# Fitting an antibody to a charged, uneven surface on integration host factor

This site poses a mixed chemical problem. Its helices carry acidic and basic side chains among hydrophobic ones, and its glycine-containing loops leave backbone exposed. A binder must cover the greasy patches while compensating polar groups for the water they lose. The target is bacterial integration host factor, and the binder is an antibody Fv.

Target sequence: MALPELSAEQRRQALAKAGEARRTRAEIKELLRTGSLTLGEVLERADGDEIVAGTKVAALLQSLPGLGKVKAKRTMEELGIAENRTIRGLGSNQRAQLLERFT

Starting design: VH: QVQLVQSGAEVKKPGSSVKVSCKASGGSISSYYVHWVRQAPGQGLEYLGYIYPLFDYTNYNEKFKGRVTITADKSTSTAYMELSSLRSEDTAVYYCARTAKGAPSGNFEYWGQGTMVTVSS VL: DVVMTQSPLSLPVTLGQPASISCRSSQSLSYSYFSNLLYWFQQRPGQSPRRLIYKVSNRASGVPDRFSGSGSGTDFTLKISRVEAEDVGVYYCMQHKGYPLTFGQGTKLEIK

Modelled complex:
């Protein structure tokens, strides 16, 4: 039952990983907002990258130019995508519907 | 095949405004970035801003914020760029450009033919 | 703003010979996961610009394979393996790291 205690080095490594994830997700949001990346490119990259795959779908949609929280939530409800869904958790039909909607 | 057809050349006086149109024929603009770029005679390209018509979302180069307005009419597949308080240094060819389907906004697949705007007293 | 600097600004080339155009950015165009925010456009005399290379190295449809792009970070290159008469024009790089989008000054390619 005892959880392993983290060493000082393990704590530093965990903080570094969390920092990398924050930078990566901020990068995704910025590039979607500017249009430098498409939603499709992000979804494709997730297939080979766990940080990208763990990104919330709501955060991606909110980053699209002009979409915002309200429209992103409505879109997810219309497509049957749970509020906390990550890219990893998208079904193939949901992925296709997102790409069709935002073409 | 999509074509971007722009309105004709204009001669304007300082202090006035100009509104250039950009109509997409053979295609749509609704879910595409439409960018505006200008080129002064003998000079390079300078970015003005864009519109994403589906969400009526615009982004302007801060250099022109307050003087530039970009709009779109989705029903006619036409984007517009209006530049106010014209100066002689605004003399340029003004281009619209649309992105490729499903491509990043910087992927300017189609360009309009350009609209010469001359500002002189 | 990200400043894009091209060299050379004038490039006379003998037909059939290679040409190379450099583009440098004042900021890295690379991100940890999604680098490659550099585009090339060609403007033939009297014409609108046209898309040539997107995202550093991807040729647009209809662009001959004698055109290639490469680079990363702040240094990017457009190469033409064998220049043809139809390649005359001005070449622009453009960054899409952030707004405003910015272009290099242009490189005028001429046949000597």
């Amino acid at each position: 039952m005892a959880l392993p205690e983290l060493s000082a080095e393990q704590r530093r490594q965990a903080l570094a990983k969390a920092g990398e994830a924050r930078r990566t997700r901020a990068e995704i949001k910025e590039l979607l907002r500017t249009g430098s990346l498409t939603l499709g490119e992000v979804l494709e990259r997730a297939d080979g990258d766990e940080i990208v795959a763990g990104t919330k779908v709501a955060a991606l949609l909110q980053s699209l130019p002009g979409l915002g929280k309200v429209k992103a939530k409505r879109t997810m409800e219309e497509l049957g995508i749970a509020e906390n869904r990550t890219i990893r958790g998208l079904g193939s039909n949901q992925r296709a519907q997102l790409l069709e909607r935002f073409t | 095949q999509v074509q971007l057809v722009q309105s004709g050349a204009e001669v304007k006086k300082p202090g006035s405004s100009v509104k250039v149109s950009c109509k997409a024929s053979g295609g749509s603009i609704s879910s595409y970035y439409v960018h505006w770029v200008r080129q002064a005679p003998g000079q390079g390209l300078e970015y003005l801003g864009y519109i994403y018509p589906l969400f009526d979302y615009t982004n302007y180069n801060e250099k022109f914020k307050g003087r530039v307005t970009i709009t779109a009419d989705k029903s006619t597949s036409t984007a517009y760029m209006e530049l106010s308080s014209l100066r002689s240094e605004d003399t340029a060819v003004y281009y619209c450009a649309r992105t490729a389907k499903g491509a990043p906004s910087g992927n300017f697949e189609y360009w309009g033919q350009g609209t010469m705007v001359t500002v002189s007293s | 703003d990200v400043v894009m600097t091209q060299s050379p600004l004038s490039l006379p080339v003998t037909l059939g010979q290679p040409a190379s155009i450099s583009c440098r950015s004042s900021q890295s165009l690379s991100y940890s996961y999604f680098s490659n925010l550099l585009y090339w456009f060609q403007q033939r005399p009297g014409q609108s610009p046209r898309r040539l290379i997107y995202k550093v190295s991807n040729r647009a449809s209809g662009v001959p394979d004698r055109f290639s792009g490469s680079g990363s970070g702040t240094d990017f290159t457009l190469k033409i393996s064998r220049v043809e008469a139809e390649d005359v024009g001005v070449y622009y790089c453009m960054q899409h790291k952030g707004y405003p989008l910015t272009f290099g000054q242009g490189t005028k390619l001429e046949i000597k």

All structures and binding effects described here are computed, not measured. Binder residues carry the prefix HC (heavy chain) or LC (light chain), and unprefixed residues belong to the target. Numbering runs sequentially along each chain and follows no antibody scheme.

At the start, CDR-L1 lies against the helical surface around Glu27, Leu31 and Arg45. CDR-L3 and CDR-H3 meet the stretch from Thr34 to Ser36, while CDR-H1 and CDR-H2 reach Pro65, Phe102 and their neighbours. Each variant is built on the running best, initially this design.

## HC Phe55Leu + HC Ala103Tyr + LC Phe34Leu

In this binder, HC Phe55Leu + HC Ala103Tyr + LC Phe34Leu is predicted to leave binding about the same. HC Leu55 keeps Leu67 but gives up Gly66 and Phe102, and HC Tyr103 only grazes Thr38 and Glu41. LC Leu34 loses Glu27 and Ile28 while still resting against Leu31, Leu37 and Arg45. Leucine may preserve enough hydrophobic contact to stand in for the rings, but the set is not kept.

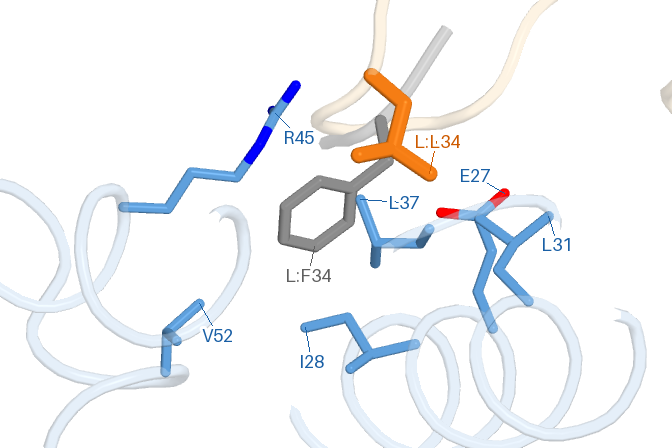
LC Phe34Leu near Glu27, Ile28, Leu31, Leu37 and Arg45, with the old side chain gray, the new one orange and target residues blue. The close-ups each come from a single predicted structure, whose polar contacts are dashed; only those that persist from model to model count as bonds in the text.

## LC His96Gln

Predicted binding by the LC His96Gln variant resembles that of the running best. The CDR-L3 histidine hydrogen-bonds to Ser36 and the Thr34 backbone. Glutamine bonds to the Gly35 backbone instead and retains the main-chain bond to Ser36. One polar arrangement seems to substitute for another, and histidine stays.

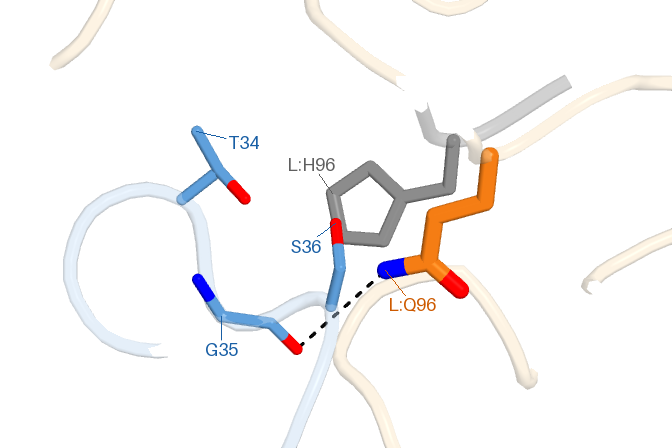
LC His96Gln beside Thr34, Gly35 and Ser36.

## HC Pro104Thr

If HC Pro104Thr is introduced, binding is expected to stay about the same. Proline in CDR-H3 lies against Ser36 and Glu41, whereas threonine meets Ser36 and Leu37. Elsewhere, LC Phe34 loses touch with Glu27. Another compact residue apparently fits here, without earning a place in the running best.

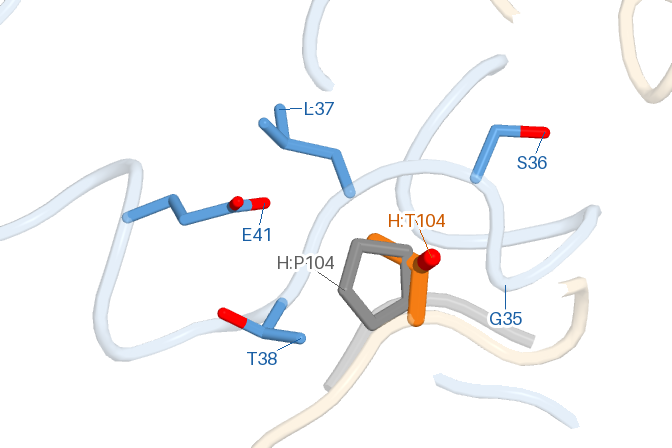
HC Pro104Thr near Ser36, Leu37, Thr38 and Glu41.

## HC Tyr33Ala + LC Tyr39Gly + LC Tyr99Met

Versus the running best, HC Tyr33Ala + LC Tyr39Gly + LC Tyr99Met is predicted to be the weaker binder. Beforehand, HC Tyr33 touches Pro65, LC Tyr99 hydrogen-bonds to the Thr34 backbone, and LC Tyr39 has no consistent target partner. The variant cannot be placed reliably, so its contacts are unknown. Removing these rings could cost both contact surface and internal support.

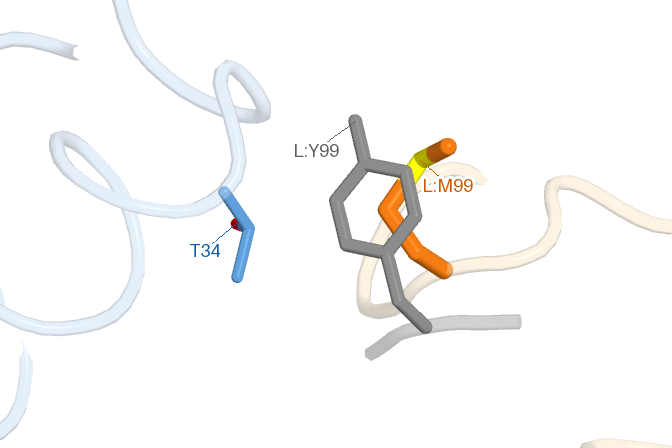
LC Tyr99Met beside Thr34.

## HC Ser31Tyr + HC Pro104Leu

Per the model, binding after HC Ser31Tyr + HC Pro104Leu moves sharply downward. In the running best, HC Ser31 bonds to the Thr103 backbone and HC Pro104 sits against Ser36 and Glu41. Both replacements add bulk, so crowding is plausible, but there is no trustworthy pose to confirm it.

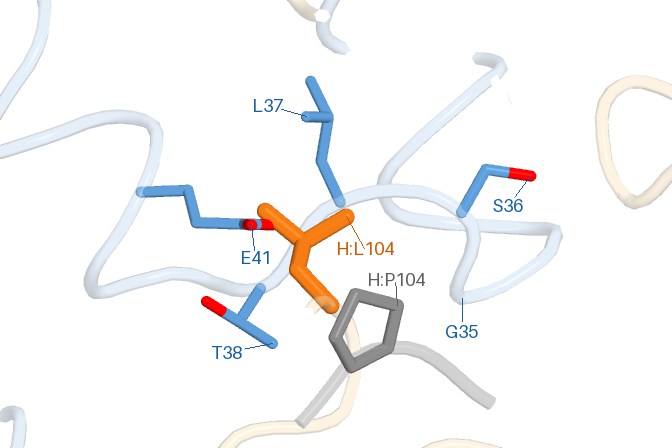
HC Pro104Leu laid onto the earlier design's pose, near Ser36, Thr38 and Glu41.

## HC Ser105Asn

The modelled interface for HC Ser105Asn is likely about as good as that of the running best. Asparagine stays against Gly35 but loses the serine's hydrogen bonds to the Thr34 and Gly35 backbone. Gains elsewhere, including a bond from LC Tyr33 to Thr24, may compensate. Serine is retained.

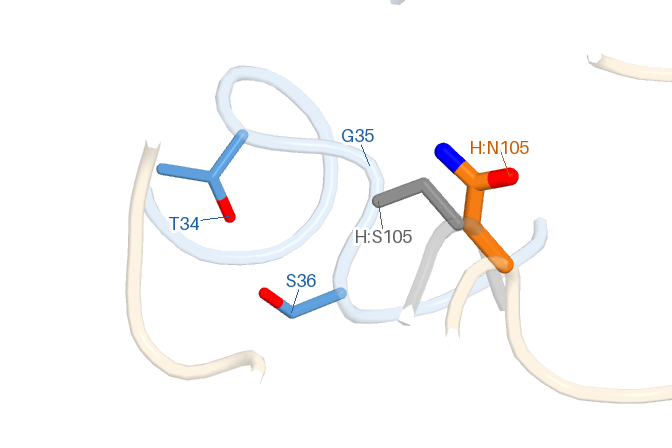
HC Ser105Asn beside Thr34, Gly35 and Ser36.

## HC Tyr33Asp + HC Lys101Pro + LC Tyr99Gln

In this binder, HC Tyr33Asp + HC Lys101Pro + LC Tyr99Gln greatly reduces predicted binding. The rings that meet Pro65 and Thr34 are gone, and no dependable complex emerges. HC Lys101 only brushes Thr103 beforehand, but proline restricts the backbone and could reshape CDR-H3. Any of the replacements might be responsible.

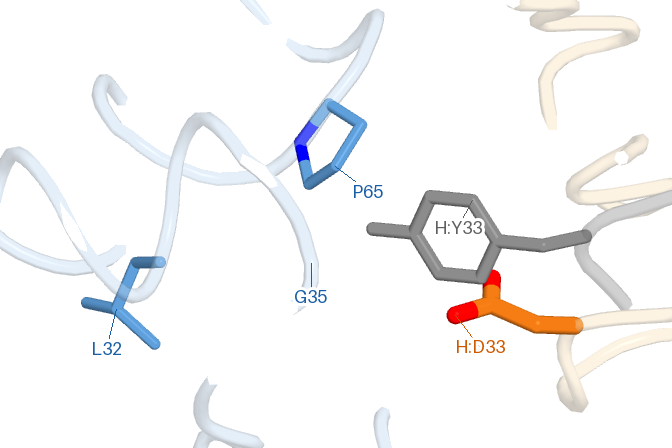
HC Tyr33Asp near Leu32, Gly35 and Pro65.

## LC Tyr33Ile + LC His96Gln + LC Lys97Arg

Computed binding by the LC Tyr33Ile + LC His96Gln + LC Lys97Arg variant roughly matches that of the running best. LC Ile33 keeps Thr24 and Arg45 but loses the tyrosine's contact with Asp49 and hydrogen bond to Glu20. LC Gln96 again bonds to the Gly35 backbone, and LC Arg97 skims Leu31. The tyrosine's reach toward those acids may therefore be worth little. Nothing is carried forward.

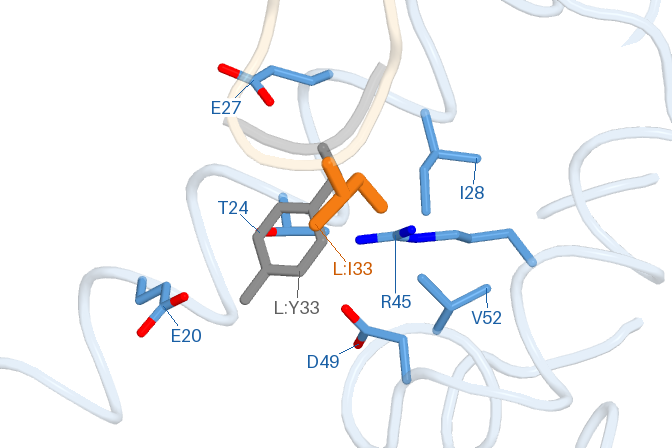
LC Tyr33Ile among Glu20, Thr24, Arg45 and Asp49.

## LC Tyr99Asp

If LC Tyr99Asp is introduced, binding is predicted to improve. Aspartate in CDR-L3 still touches Thr34 but trades the hydrogen bond to that residue's backbone for a salt bridge with target Arg33. HC Tyr50 now bonds to the Thr34 backbone, while LC Phe34 loses Glu27 and Leu31. The likely benefit is a new charge pair that leaves the backbone with a partner. This variant becomes the running best.

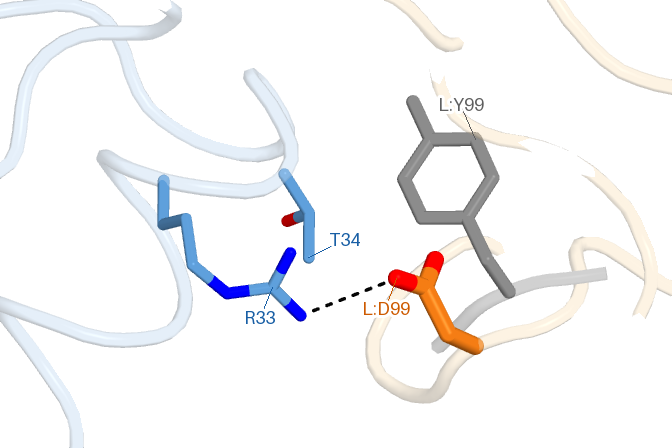
LC Tyr99Asp beside target Arg33 and Thr34.

## LC Lys97Val

Versus the running best, LC Lys97Val is probably an equally good binder in the model. Both side chains make only glancing contact with Leu31 and Ser36, which may explain why removing the charge matters so little. Valine is not adopted.

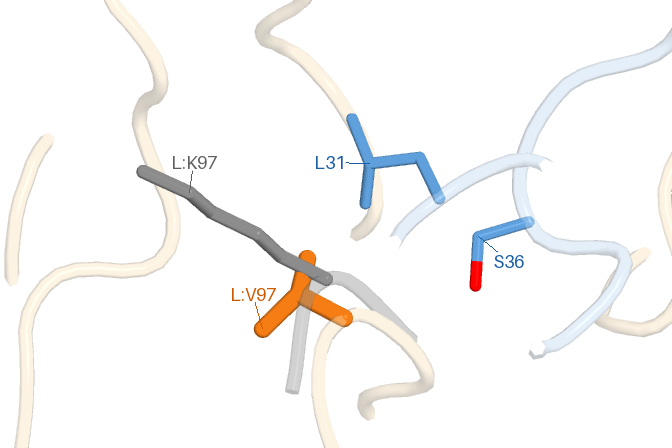
LC Lys97Val near Leu31 and Ser36.

## HC Tyr33Ser + HC Tyr57Thr + HC Pro104Phe

Per the model, binding after HC Tyr33Ser + HC Tyr57Thr + HC Pro104Phe falls far below that of the running best. Both tyrosines previously flank Pro65, and HC Tyr57 also hydrogen-bonds to target Arg33. The variant's placement is uncertain. It may suffer from lost aromatic packing, from a large ring where proline meets Ser36 and Thr38, or from both.

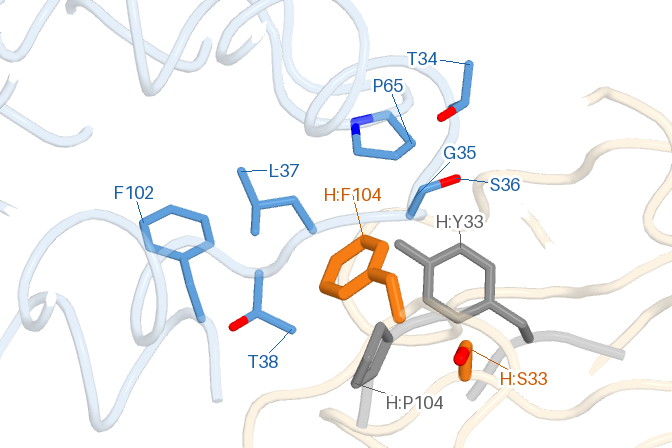
HC Pro104Phe and HC Tyr33Ser with the Thr34 to Thr38 stretch, Pro65 and Phe102.

## HC Tyr57Asp + LC Phe34Asn + LC Asp99Leu

The predicted interface for HC Tyr57Asp + LC Phe34Asn + LC Asp99Leu is likely far worse than that of the running best. Small polar groups replace the rings covering Pro65, Ile28 and Leu37, and leucine cannot form the salt bridge to target Arg33. Each looks like a chemical mismatch, though without a reliable structure that remains an inference.

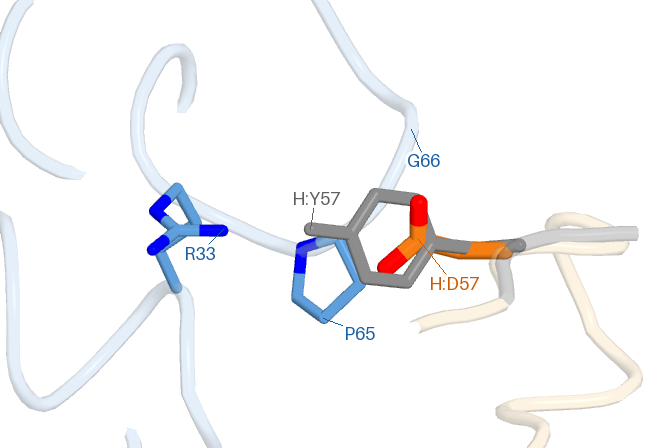
HC Tyr57Asp near target Arg33, Pro65 and Gly66.

## HC Tyr33Arg + LC Tyr31Trp + LC Tyr33Arg

In this binder, HC Tyr33Arg + LC Tyr31Trp + LC Tyr33Arg boosts predicted binding. HC Arg33 leaves Pro65, stays against Gly35 and hydrogen-bonds to the backbone of Leu32 and Thr103. LC Trp31 covers Glu27 and Leu31 as tyrosine does. LC Arg33 turns neutral contacts with Glu20 and Asp49 into salt bridges while lying along Thr24 and Ile51.

Arginine's long reach and positive, hydrogen-donating tip plausibly suit both backbone oxygens and carboxylates. The credit cannot be divided, and all three replacements enter the running best.

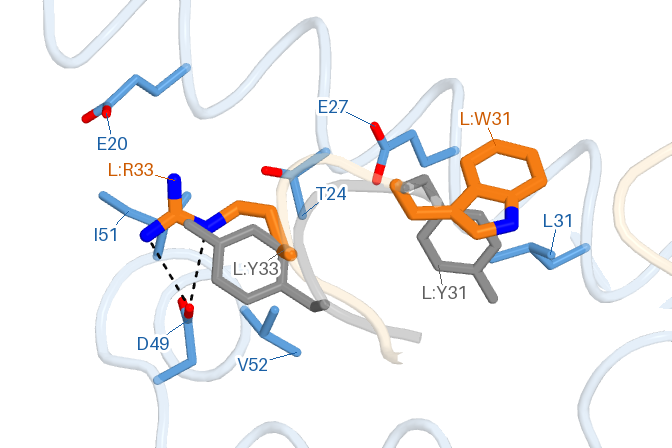
LC Tyr33Arg and LC Tyr31Trp with Glu20, Thr24, Glu27, Leu31, Asp49 and Ile51.

## HC Ser105Arg

Predicted binding by the HC Ser105Arg variant trails that of the running best. Serine at this stage bonds to Glu41 and the backbone of Gly35 and Ser36. Arginine makes its own bonds along Thr34 to Ser36 but loses Glu41, and the pose shifts. HC Arg33 releases Leu32, and HC Tyr50 releases the backbone of target Arg33. The local gains apparently fail to repay this wider disturbance.

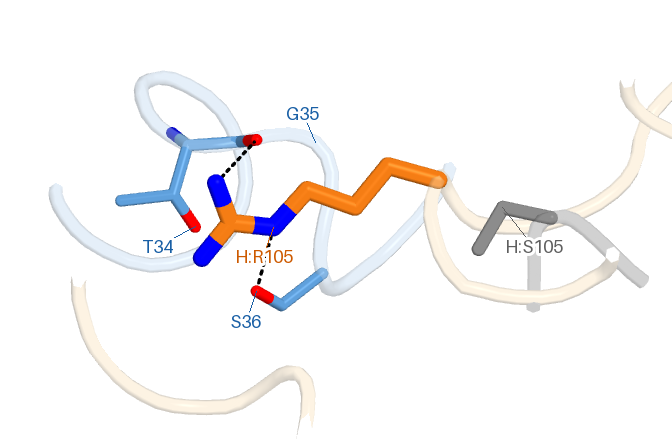
HC Ser105Arg beside Thr34, Gly35 and Ser36, with the old binder laid onto the new pose.

## HC Tyr57Phe + LC Lys97Asn

If HC Tyr57Phe + LC Lys97Asn is introduced, binding is expected to improve. Without the hydroxyl, the CDR-H2 ring keeps Pro65 and also leans on target Arg33. LC Asn97 grazes Leu31, where lysine has no persistent contact. Elsewhere, HC Tyr50 gains Gly35 and LC Phe34 regains its backbone bond to Glu27, although LC Arg33 comes close to the similarly charged Arg45. Better overall seating may explain the gain, and both replacements are kept.

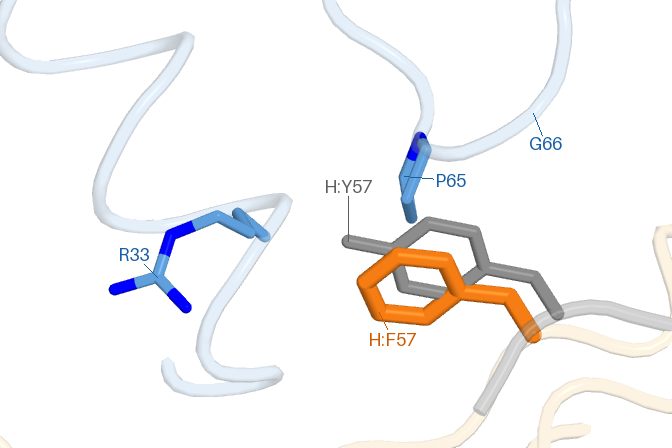
HC Tyr57Phe near target Arg33, Pro65 and Gly66.

## HC Thr99Ala

Versus the running best, HC Thr99Ala is modelled as the weaker binder. Threonine hardly reaches Thr38 and alanine has no stable contact, so direct interactions explain little. However, HC Arg33 loses Gly35, and HC Tyr50 loses target Arg33 and Thr34. The threonine may help position its neighbours from the base of CDR-H3.

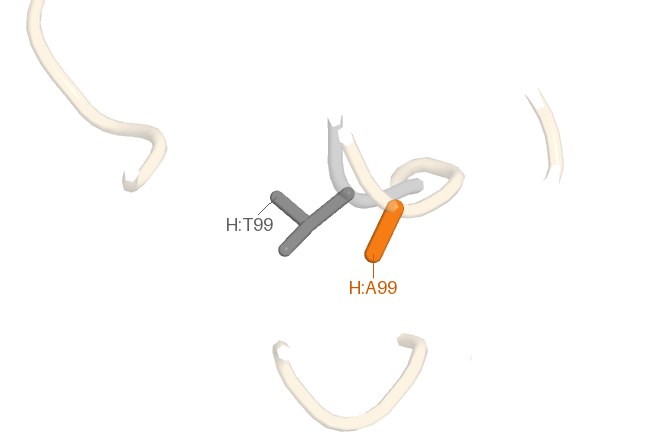
HC Thr99Ala with the old binder laid onto the new pose and no target residue close enough to draw.

## LC Arg33Lys + LC Tyr39Phe

Per the model, binding after LC Arg33Lys + LC Tyr39Phe moves downward. Lysine preserves the salt bridges to Glu20 and Asp49 but lacks arginine's packing against Ile51 and Val52. LC Phe39 loses the tyrosine's faint contact with Ser36. Either the slimmer cation or the missing hydroxyl could be the cause, and neither is kept.

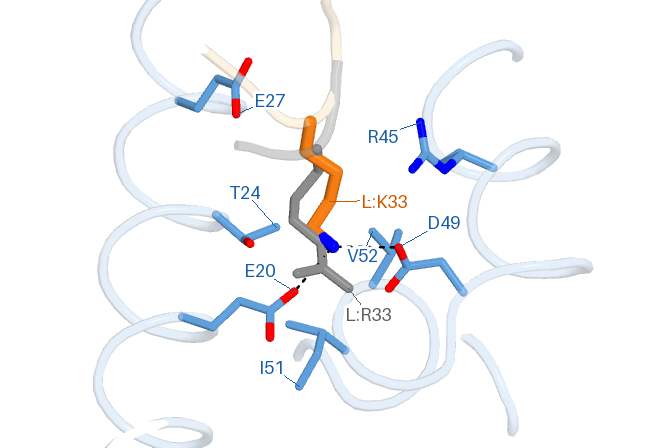
LC Arg33Lys among Glu20, Thr24, Arg45, Asp49, Ile51 and Val52.

## The final design

The overall best carries HC Tyr33Arg + HC Tyr57Phe + LC Tyr31Trp + LC Tyr33Arg + LC Lys97Asn + LC Tyr99Asp. It is predicted to bind far better than the starting design, and its interface is modelled with confidence.

Final sequence: VH: QVQLVQSGAEVKKPGSSVKVSCKASGGSISSYRVHWVRQAPGQGLEYLGYIYPLFDFTNYNEKFKGRVTITADKSTSTAYMELSSLRSEDTAVYYCARTAKGAPSGNFEYWGQGTMVTVSS VL: DVVMTQSPLSLPVTLGQPASISCRSSQSLSWSRFSNLLYWFQQRPGQSPRRLIYKVSNRASGVPDRFSGSGSGTDFTLKISRVEAEDVGVYYCMQHNGDPLTFGQGTKLEIK

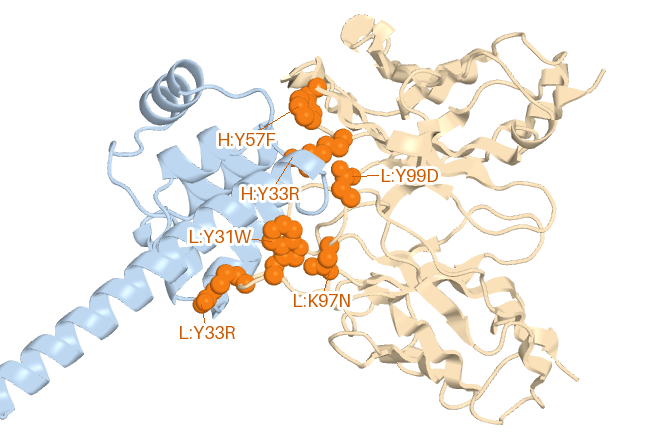
The whole final complex, with the target pale blue, the binder pale orange and side chains that differ from the start as orange spheres.

## What this target wants from a binder

The predictions favor charges matched to their local surroundings: LC Arg33 between Glu20 and Asp49, and HC Arg33 reaching the backbone of Leu32 and Thr103. LC Asp99, near target Arg33, is the only improvement isolated by a single replacement. Its salt bridge is absent from the final model, however, where it simply rests against Thr34.

Hydrophobic side chains carry the packing. LC Trp31 and LC Phe34 cover the Leu31 region, while HC Phe55 and HC Phe57 surround Pro65. Leucine appears tolerable at LC position 34 and HC position 55. The exposed backbone from target Arg33 to Ser36 suits hydrogen-bonding partners such as HC Tyr50, HC Asn107 and LC His96.

In CDR-H3, the predictions favor keeping HC Thr99, with proline or threonine at HC position 104 and serine or asparagine at HC position 105. They argue against bulky residues at the latter two positions. They also discourage small residues in place of the rings around Pro65 and the replacement of LC Tyr39, although those warnings, like the one for HC position 104, come only from combined replacements.